Minibinder design against a Corynebacterium SUKH-3 immunity protein

The starting design is a 63-residue, four-helix minibinder that meets its target, a Corynebacterium SUKH-3 immunity protein, mainly through helices 1 and 4. All structures and effects on binding described here are computed predictions, and none has been tested experimentally.

Target sequence: MEKPNRISSDFYQLLLRSGWYPERKVAKEDLSNDLETFPDEVTDFLREIWGLHVVRETISPLSGLSDAPSYFTSVFEFGEPSSQLWHDPEWENPLDQPLRMFGNQDQRQLLIDHSGRIFIIPDNGDVYFVGGQFYEGLYNLIYGFGARYIVYEDGEFWEEK

Starting binder: MTRKEIREKRPEMREILKEEFKGKTEAEQKEIFEEYAEEYGEEEFIKLLDDSVQRYYFYLKRQ

Arginines on helix 1 face the target's acidic D126 and E153. Helix 4 lies across target L62, L65, F72, R108 and the loop from P122 to N124. Edits are made to the binder, and each trial is compared with the reference, the best design so far, beginning with this one.

Trial 1. R3->M + Y56->E. Binder R3 forms salt bridges with target D126 and E153 and a hydrogen bond to the G125 backbone, while Y56 rests on target L62 and L65. The variant ranks better and becomes the reference. M3 simply leans on G125, and E56 hydrogen-bonds to target S60 while staying against L62. Binder R10 also gains bonds to target N124, Y128 and E160. These new polar contacts may outweigh those lost, though neither edit can be credited alone.

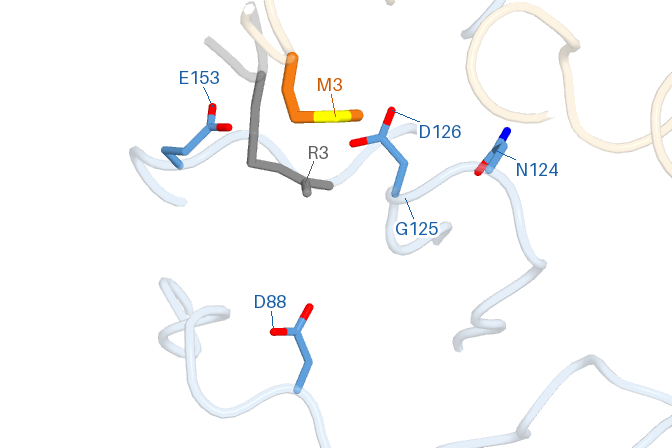
R3->M near target N124, G125, D126 and E153, with the old side chain gray, the new one orange and target residues blue. These views use one predicted model apiece and draw its polar contacts as dashes; the description keeps to bonds found in a majority of the models.

Trial 2. R10->Y + K22->Y. Binder R10 pairs with target D126 and E160 and hydrogen-bonds to Y128 and the N124 backbone; K22 only grazes target L65. The result ranks far worse, and the binder cannot be placed reliably. Tyrosine has no positive charge to offer the acids, making the loss of R10 the likelier cause.

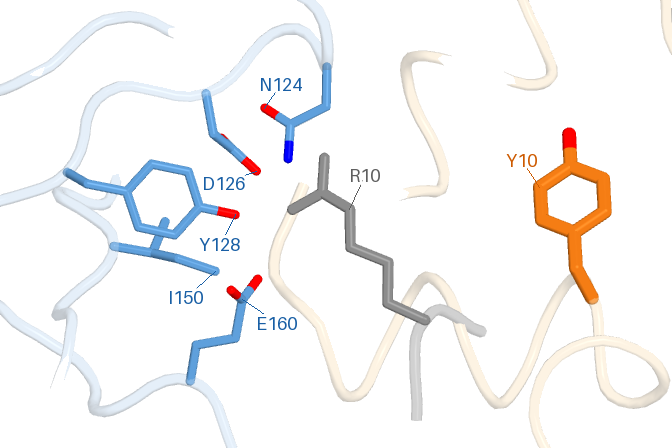
R10->Y overlaid on the reference pose, with target N124, D126, Y128 and E160.

Trial 3. R55->Y + E56->F. Binder R55 hydrogen-bonds to target S74 and lies against F72 and the like-charged R108. E56 contacts target S60 and L62. This pair ranks far worse, with no dependable binding pose. Tyrosine removes the likely repulsion, but two adjacent rings may fit poorly here.

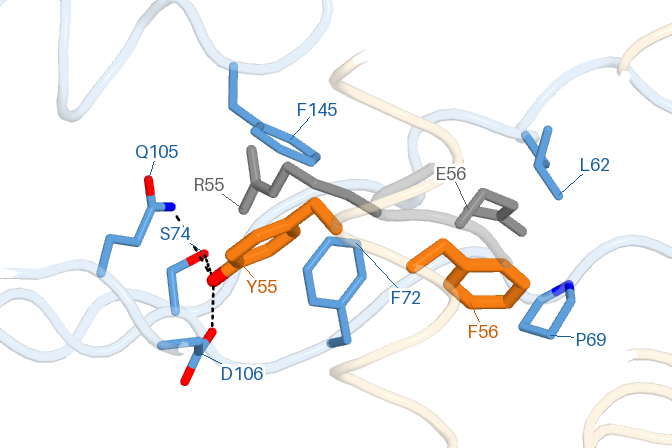
R55->Y + E56->F near target L62, F72, S74 and Q105.

Trial 4. K18->E + L49->I. Binder K18 has no lasting target contact, and L49 bonds to target N124 through its backbone. The design ranks far worse, and its placement is uncertain. The contacts do not explain this, although isoleucine's branch close to the backbone could distort the binder's loop.

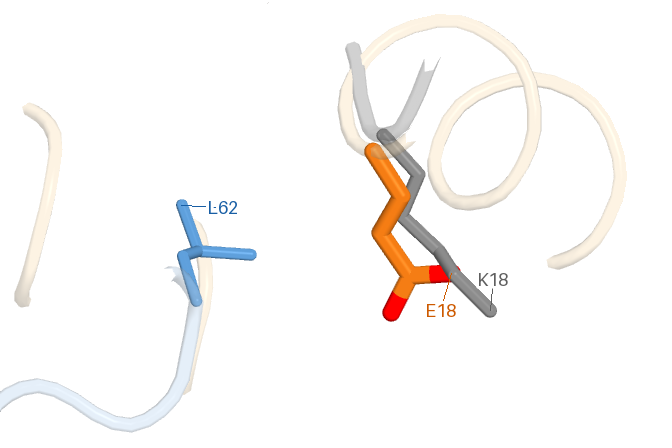
K18->E beside target L62.

Trial 5. F21->M + L49->F. Binder F21 sits against target L62, and L49 makes its backbone bond to target N124. The ranking is far worse, with no trustworthy pose. Flexible methionine may cover L62 less well, or the larger ring at 49 may crowd the binder's loop.

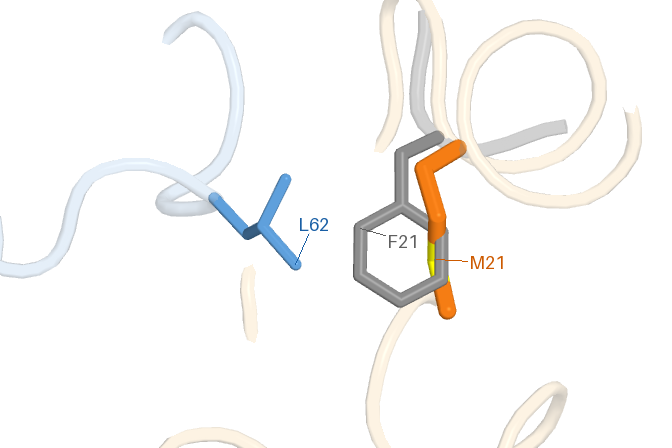
F21->M overlaid on the reference pose, beside target L62.

Trial 6. R55->Q + E56->F. Binder R55 touches target F72, S74 and R108, and E56 touches target S60 and L62. Together the edits rank better, and both enter the reference. Q55 stays against F72 and hydrogen-bonds to target Q105 and R108, while F56 covers target S60, P61 and F72. Neutral glutamine plausibly turns a repulsion into a bond. Trial 3 differs only at position 55, so glutamine clearly outranks tyrosine there, at least alongside F56.

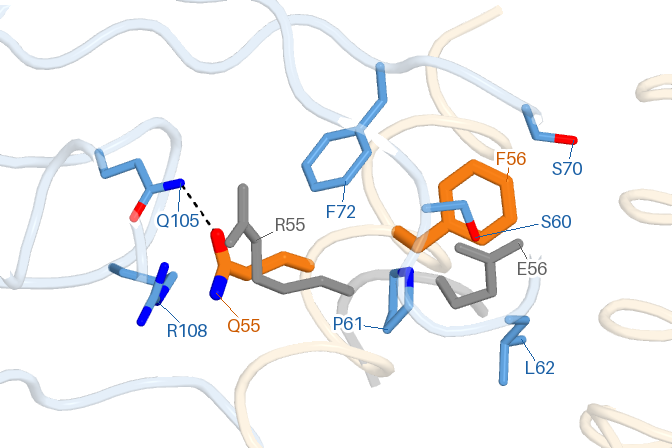
R55->Q + E56->F with target S60, P61, F72, Q105 and R108.

Trial 7. D51->I + F56->Y. Binder D51 forms salt bridges with target R108 and R148 and touches Y128; F56 lies over target S60, P61 and F72. The variant ranks far worse and lacks a reliable pose. The starting design accommodates tyrosine at 56, so suspicion falls mainly on isoleucine, which leaves the target's arginines without their acidic partner.

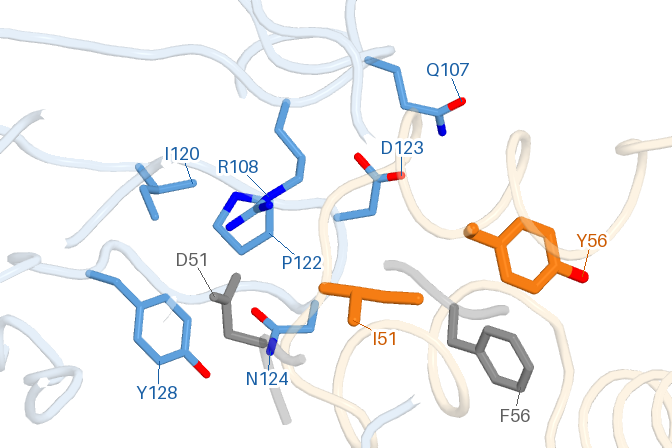
D51->I + F56->Y overlaid on the reference pose, with target Q107, R108, P122 and Y128.

Trial 8. Q54->L + F56->E. Binder Q54 touches target P122, and F56 covers target S60, P61 and F72. This combination ranks better and is carried forward as the reference. L54 nestles against target P122 and N124, and E56 restores the S60 hydrogen bond while touching target L62 and F72. Leucine probably suits the nonpolar proline ring, but its contribution cannot be separated from the glutamate's.

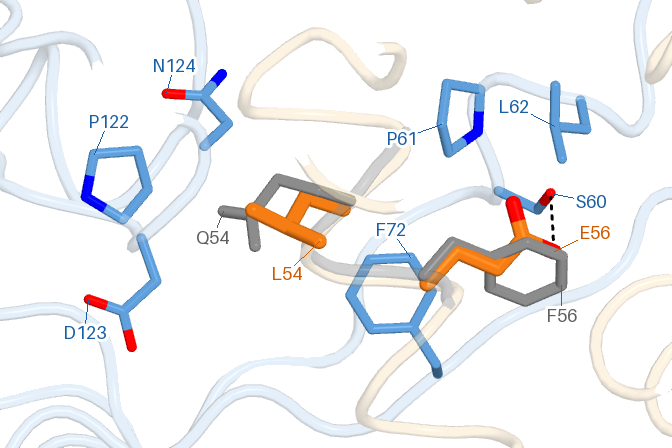
Q54->L + F56->E with target S60, L62, F72, P122 and N124.

Trial 9. V53->W + L54->H. Binder V53 fits against target P61 and L62, and L54 against target P122 and N124. The pair ranks far worse. W53 reaches target L62 and L65, and H54 hydrogen-bonds to target D123, but binder L17, K18 and F33 all lose contact with L62. The bulky tryptophan may push apart the cluster around that leucine.

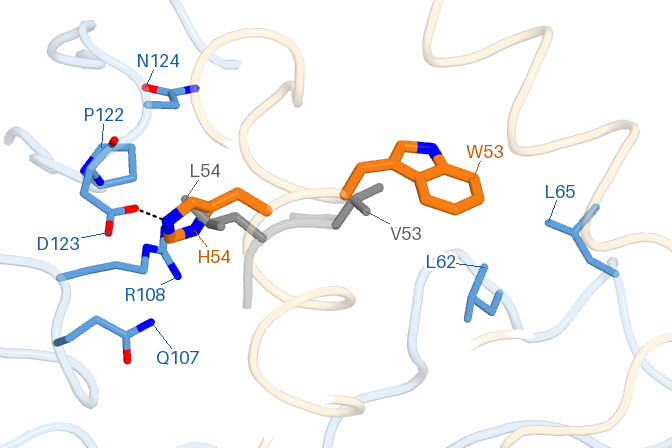
V53->W + L54->H with target L62, L65, P122 and D123.

Trial 10. R7->K + L54->N. Binder R7 bridges target D126 and E153 and lies along I150 and Y152; L54 rests on target P122 and N124. The outcome is a far worse ranking. K7 keeps only the E153 salt bridge, N54 trades its packing for a hydrogen bond to target D123, and binder R10 lets go of target Y128 and E160. Charge alone may not replace arginine's broad, flat tip, though the loss of leucine could also be responsible.

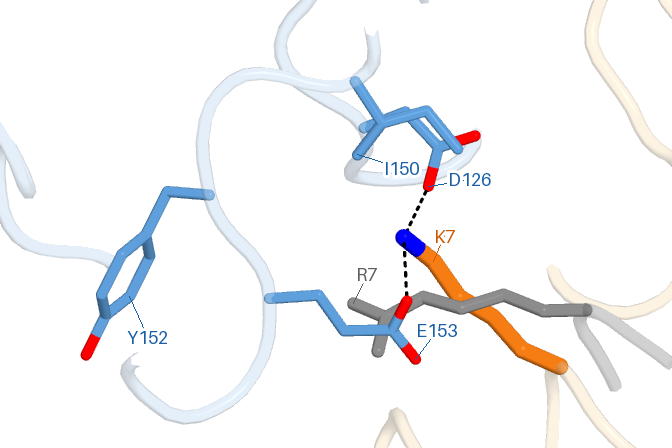
R7->K with target D126, I150, Y152 and E153.

Trial 11. R7->S + I46->P. Binder R7 engages target D126, E153, I150 and Y152, and I46 touches target D123. The design ranks far worse. S7 makes only a hydrogen bond to Y152, and P46 just brushes target D123 and N124. Serine gives up the salt bridges and proline may disturb helix 3, so either could account for the drop.

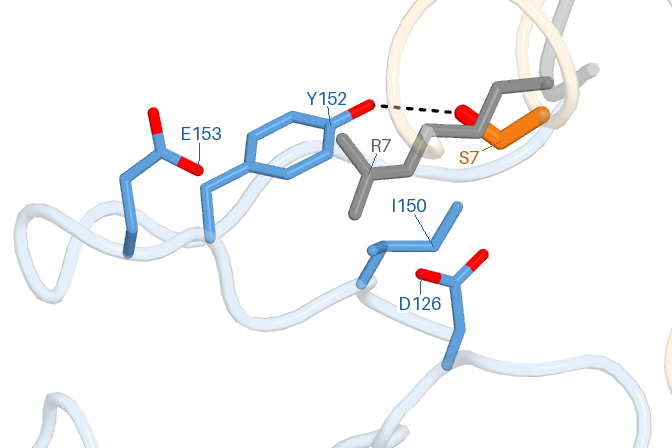
R7->S with target D126, I150, Y152 and E153.

Trial 12. R10->N + S52->M. Binder R10 links target N124, D126, Y128 and E160, while S52 sits against target P61. This variant ranks far worse, with no settled position on the target. Short, neutral asparagine is unlikely to span the arginine's partners, and methionine may crowd P61.

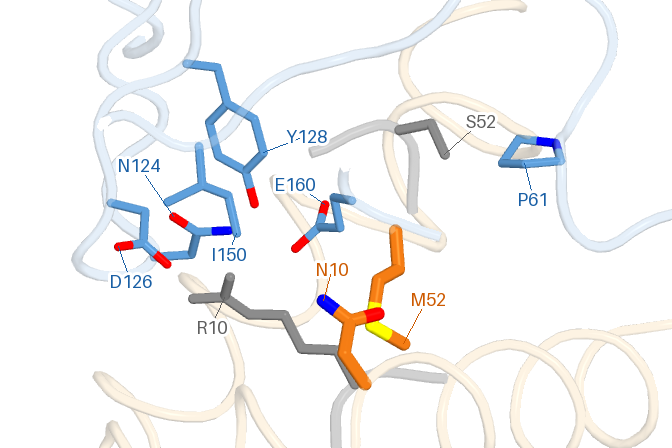
R10->N + S52->M overlaid on the reference pose, with target P61, N124, D126, Y128 and E160.

Trial 13. R7->G + D50->A. Binder R7 contacts target D126, E153, I150 and Y152; D50 only skims target N124, Y128 and E160. The ranking is far worse and the pose unresolved. Glycine removes the whole arginine side chain and tends to loosen helices, making it the more probable cause.

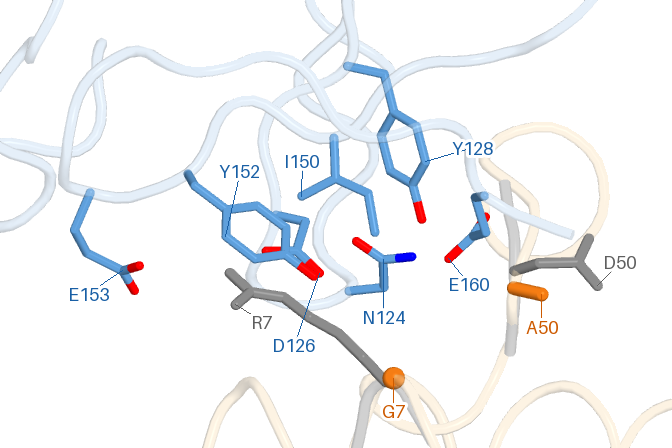
R7->G + D50->A overlaid on the reference pose, with target D126, Y128, Y152, E153 and E160.

Trial 14. R14->V + K18->Y. Binder R14 lightly touches target P61 and L62, and K18 now rests on L62. These edits rank far worse, and no credible pose emerges. Such modest contacts offer little explanation, though both replacements favor a helix less than the originals do.

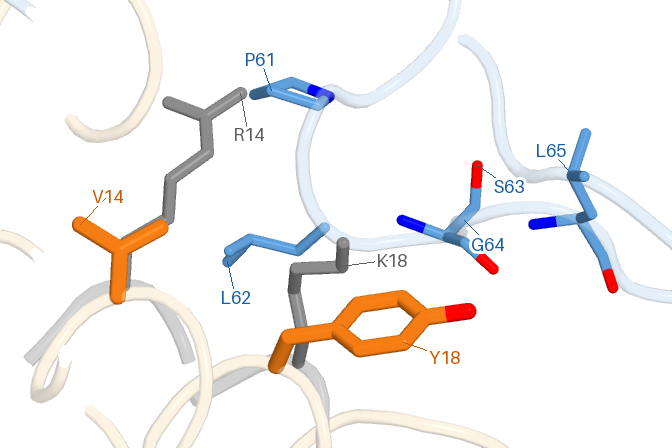
R14->V + K18->Y overlaid on the reference pose, near target P61, L62 and L65.

Trial 15. F33->N + R62->E. Binder F33 leans on target L62, and binder R62 forms a salt bridge with target D106. The result ranks far worse, with the binder's position in doubt. Glutamate would put like charges together at D106, and asparagine would make a poor partner for leucine, so both edits may hurt.

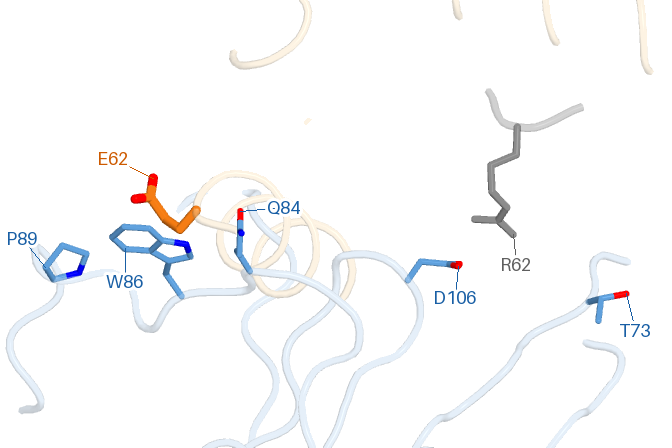
R62->E overlaid on the reference pose, near target T73, W86 and D106.

Trial 16. R7->M + K47->Q. Binder R7 pairs with target D126 and E153 and lies over I150 and Y152; K47 is in slight contact with target N124. The variant ranks far worse. M7 touches target I150 and W158 but forms no salt bridges, Q47 has no lasting contact, and binder R10 loses its bond to N124. Nonpolar contact alone seems insufficient at position 7.

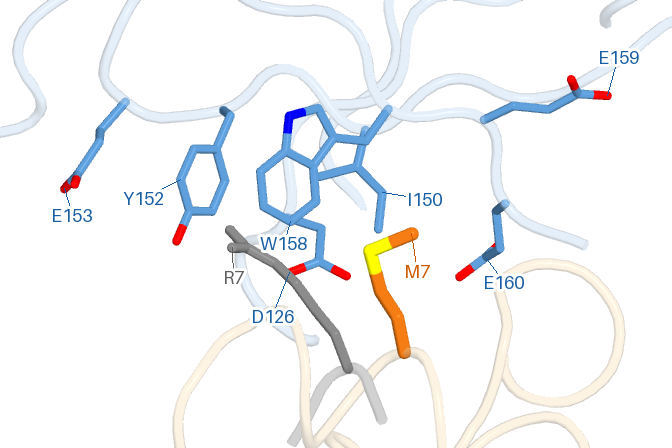
R7->M with target D126, I150, E153 and W158.

The best design overall comes from trial 8 and carries R3->M + Q54->L + R55->Q + Y56->E. It ranks far better than the start, and its interface is predicted with confidence.

Final binder: MTMKEIREKRPEMREILKEEFKGKTEAEQKEIFEEYAEEYGEEEFIKLLDDSVLQEYFYLKRQ

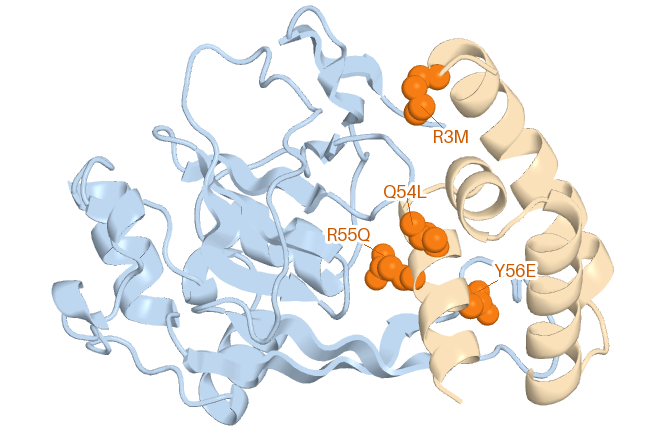
The final complex, with the target pale blue, the binder pale orange and side chains that differ from the start as orange spheres.

The predictions favor arginine at binder positions 7 and 10, facing target D126, E153 and E160. They also favor an acid at 51 for target R108 and R148, and a positive charge at 62 for target D106. On helix 4, the preferred combination is leucine at 54 against target P122, neutral glutamine at 55 bonding to target Q105 and R108, and glutamate at 56 bonding to target S60, although phenylalanine is also tolerated at 56. Target L62 is best served in these models by the nonpolar cluster of binder L17, F21, F33 and V53.

Because the edits come in pairs, most single-position preferences remain inferences. The predictions argue against removing or reversing the paired charges, placing large rings at binder positions 53 or 55, replacing L49, and exchanging nonpolar packing at 54 for hydrogen bonds to target D123.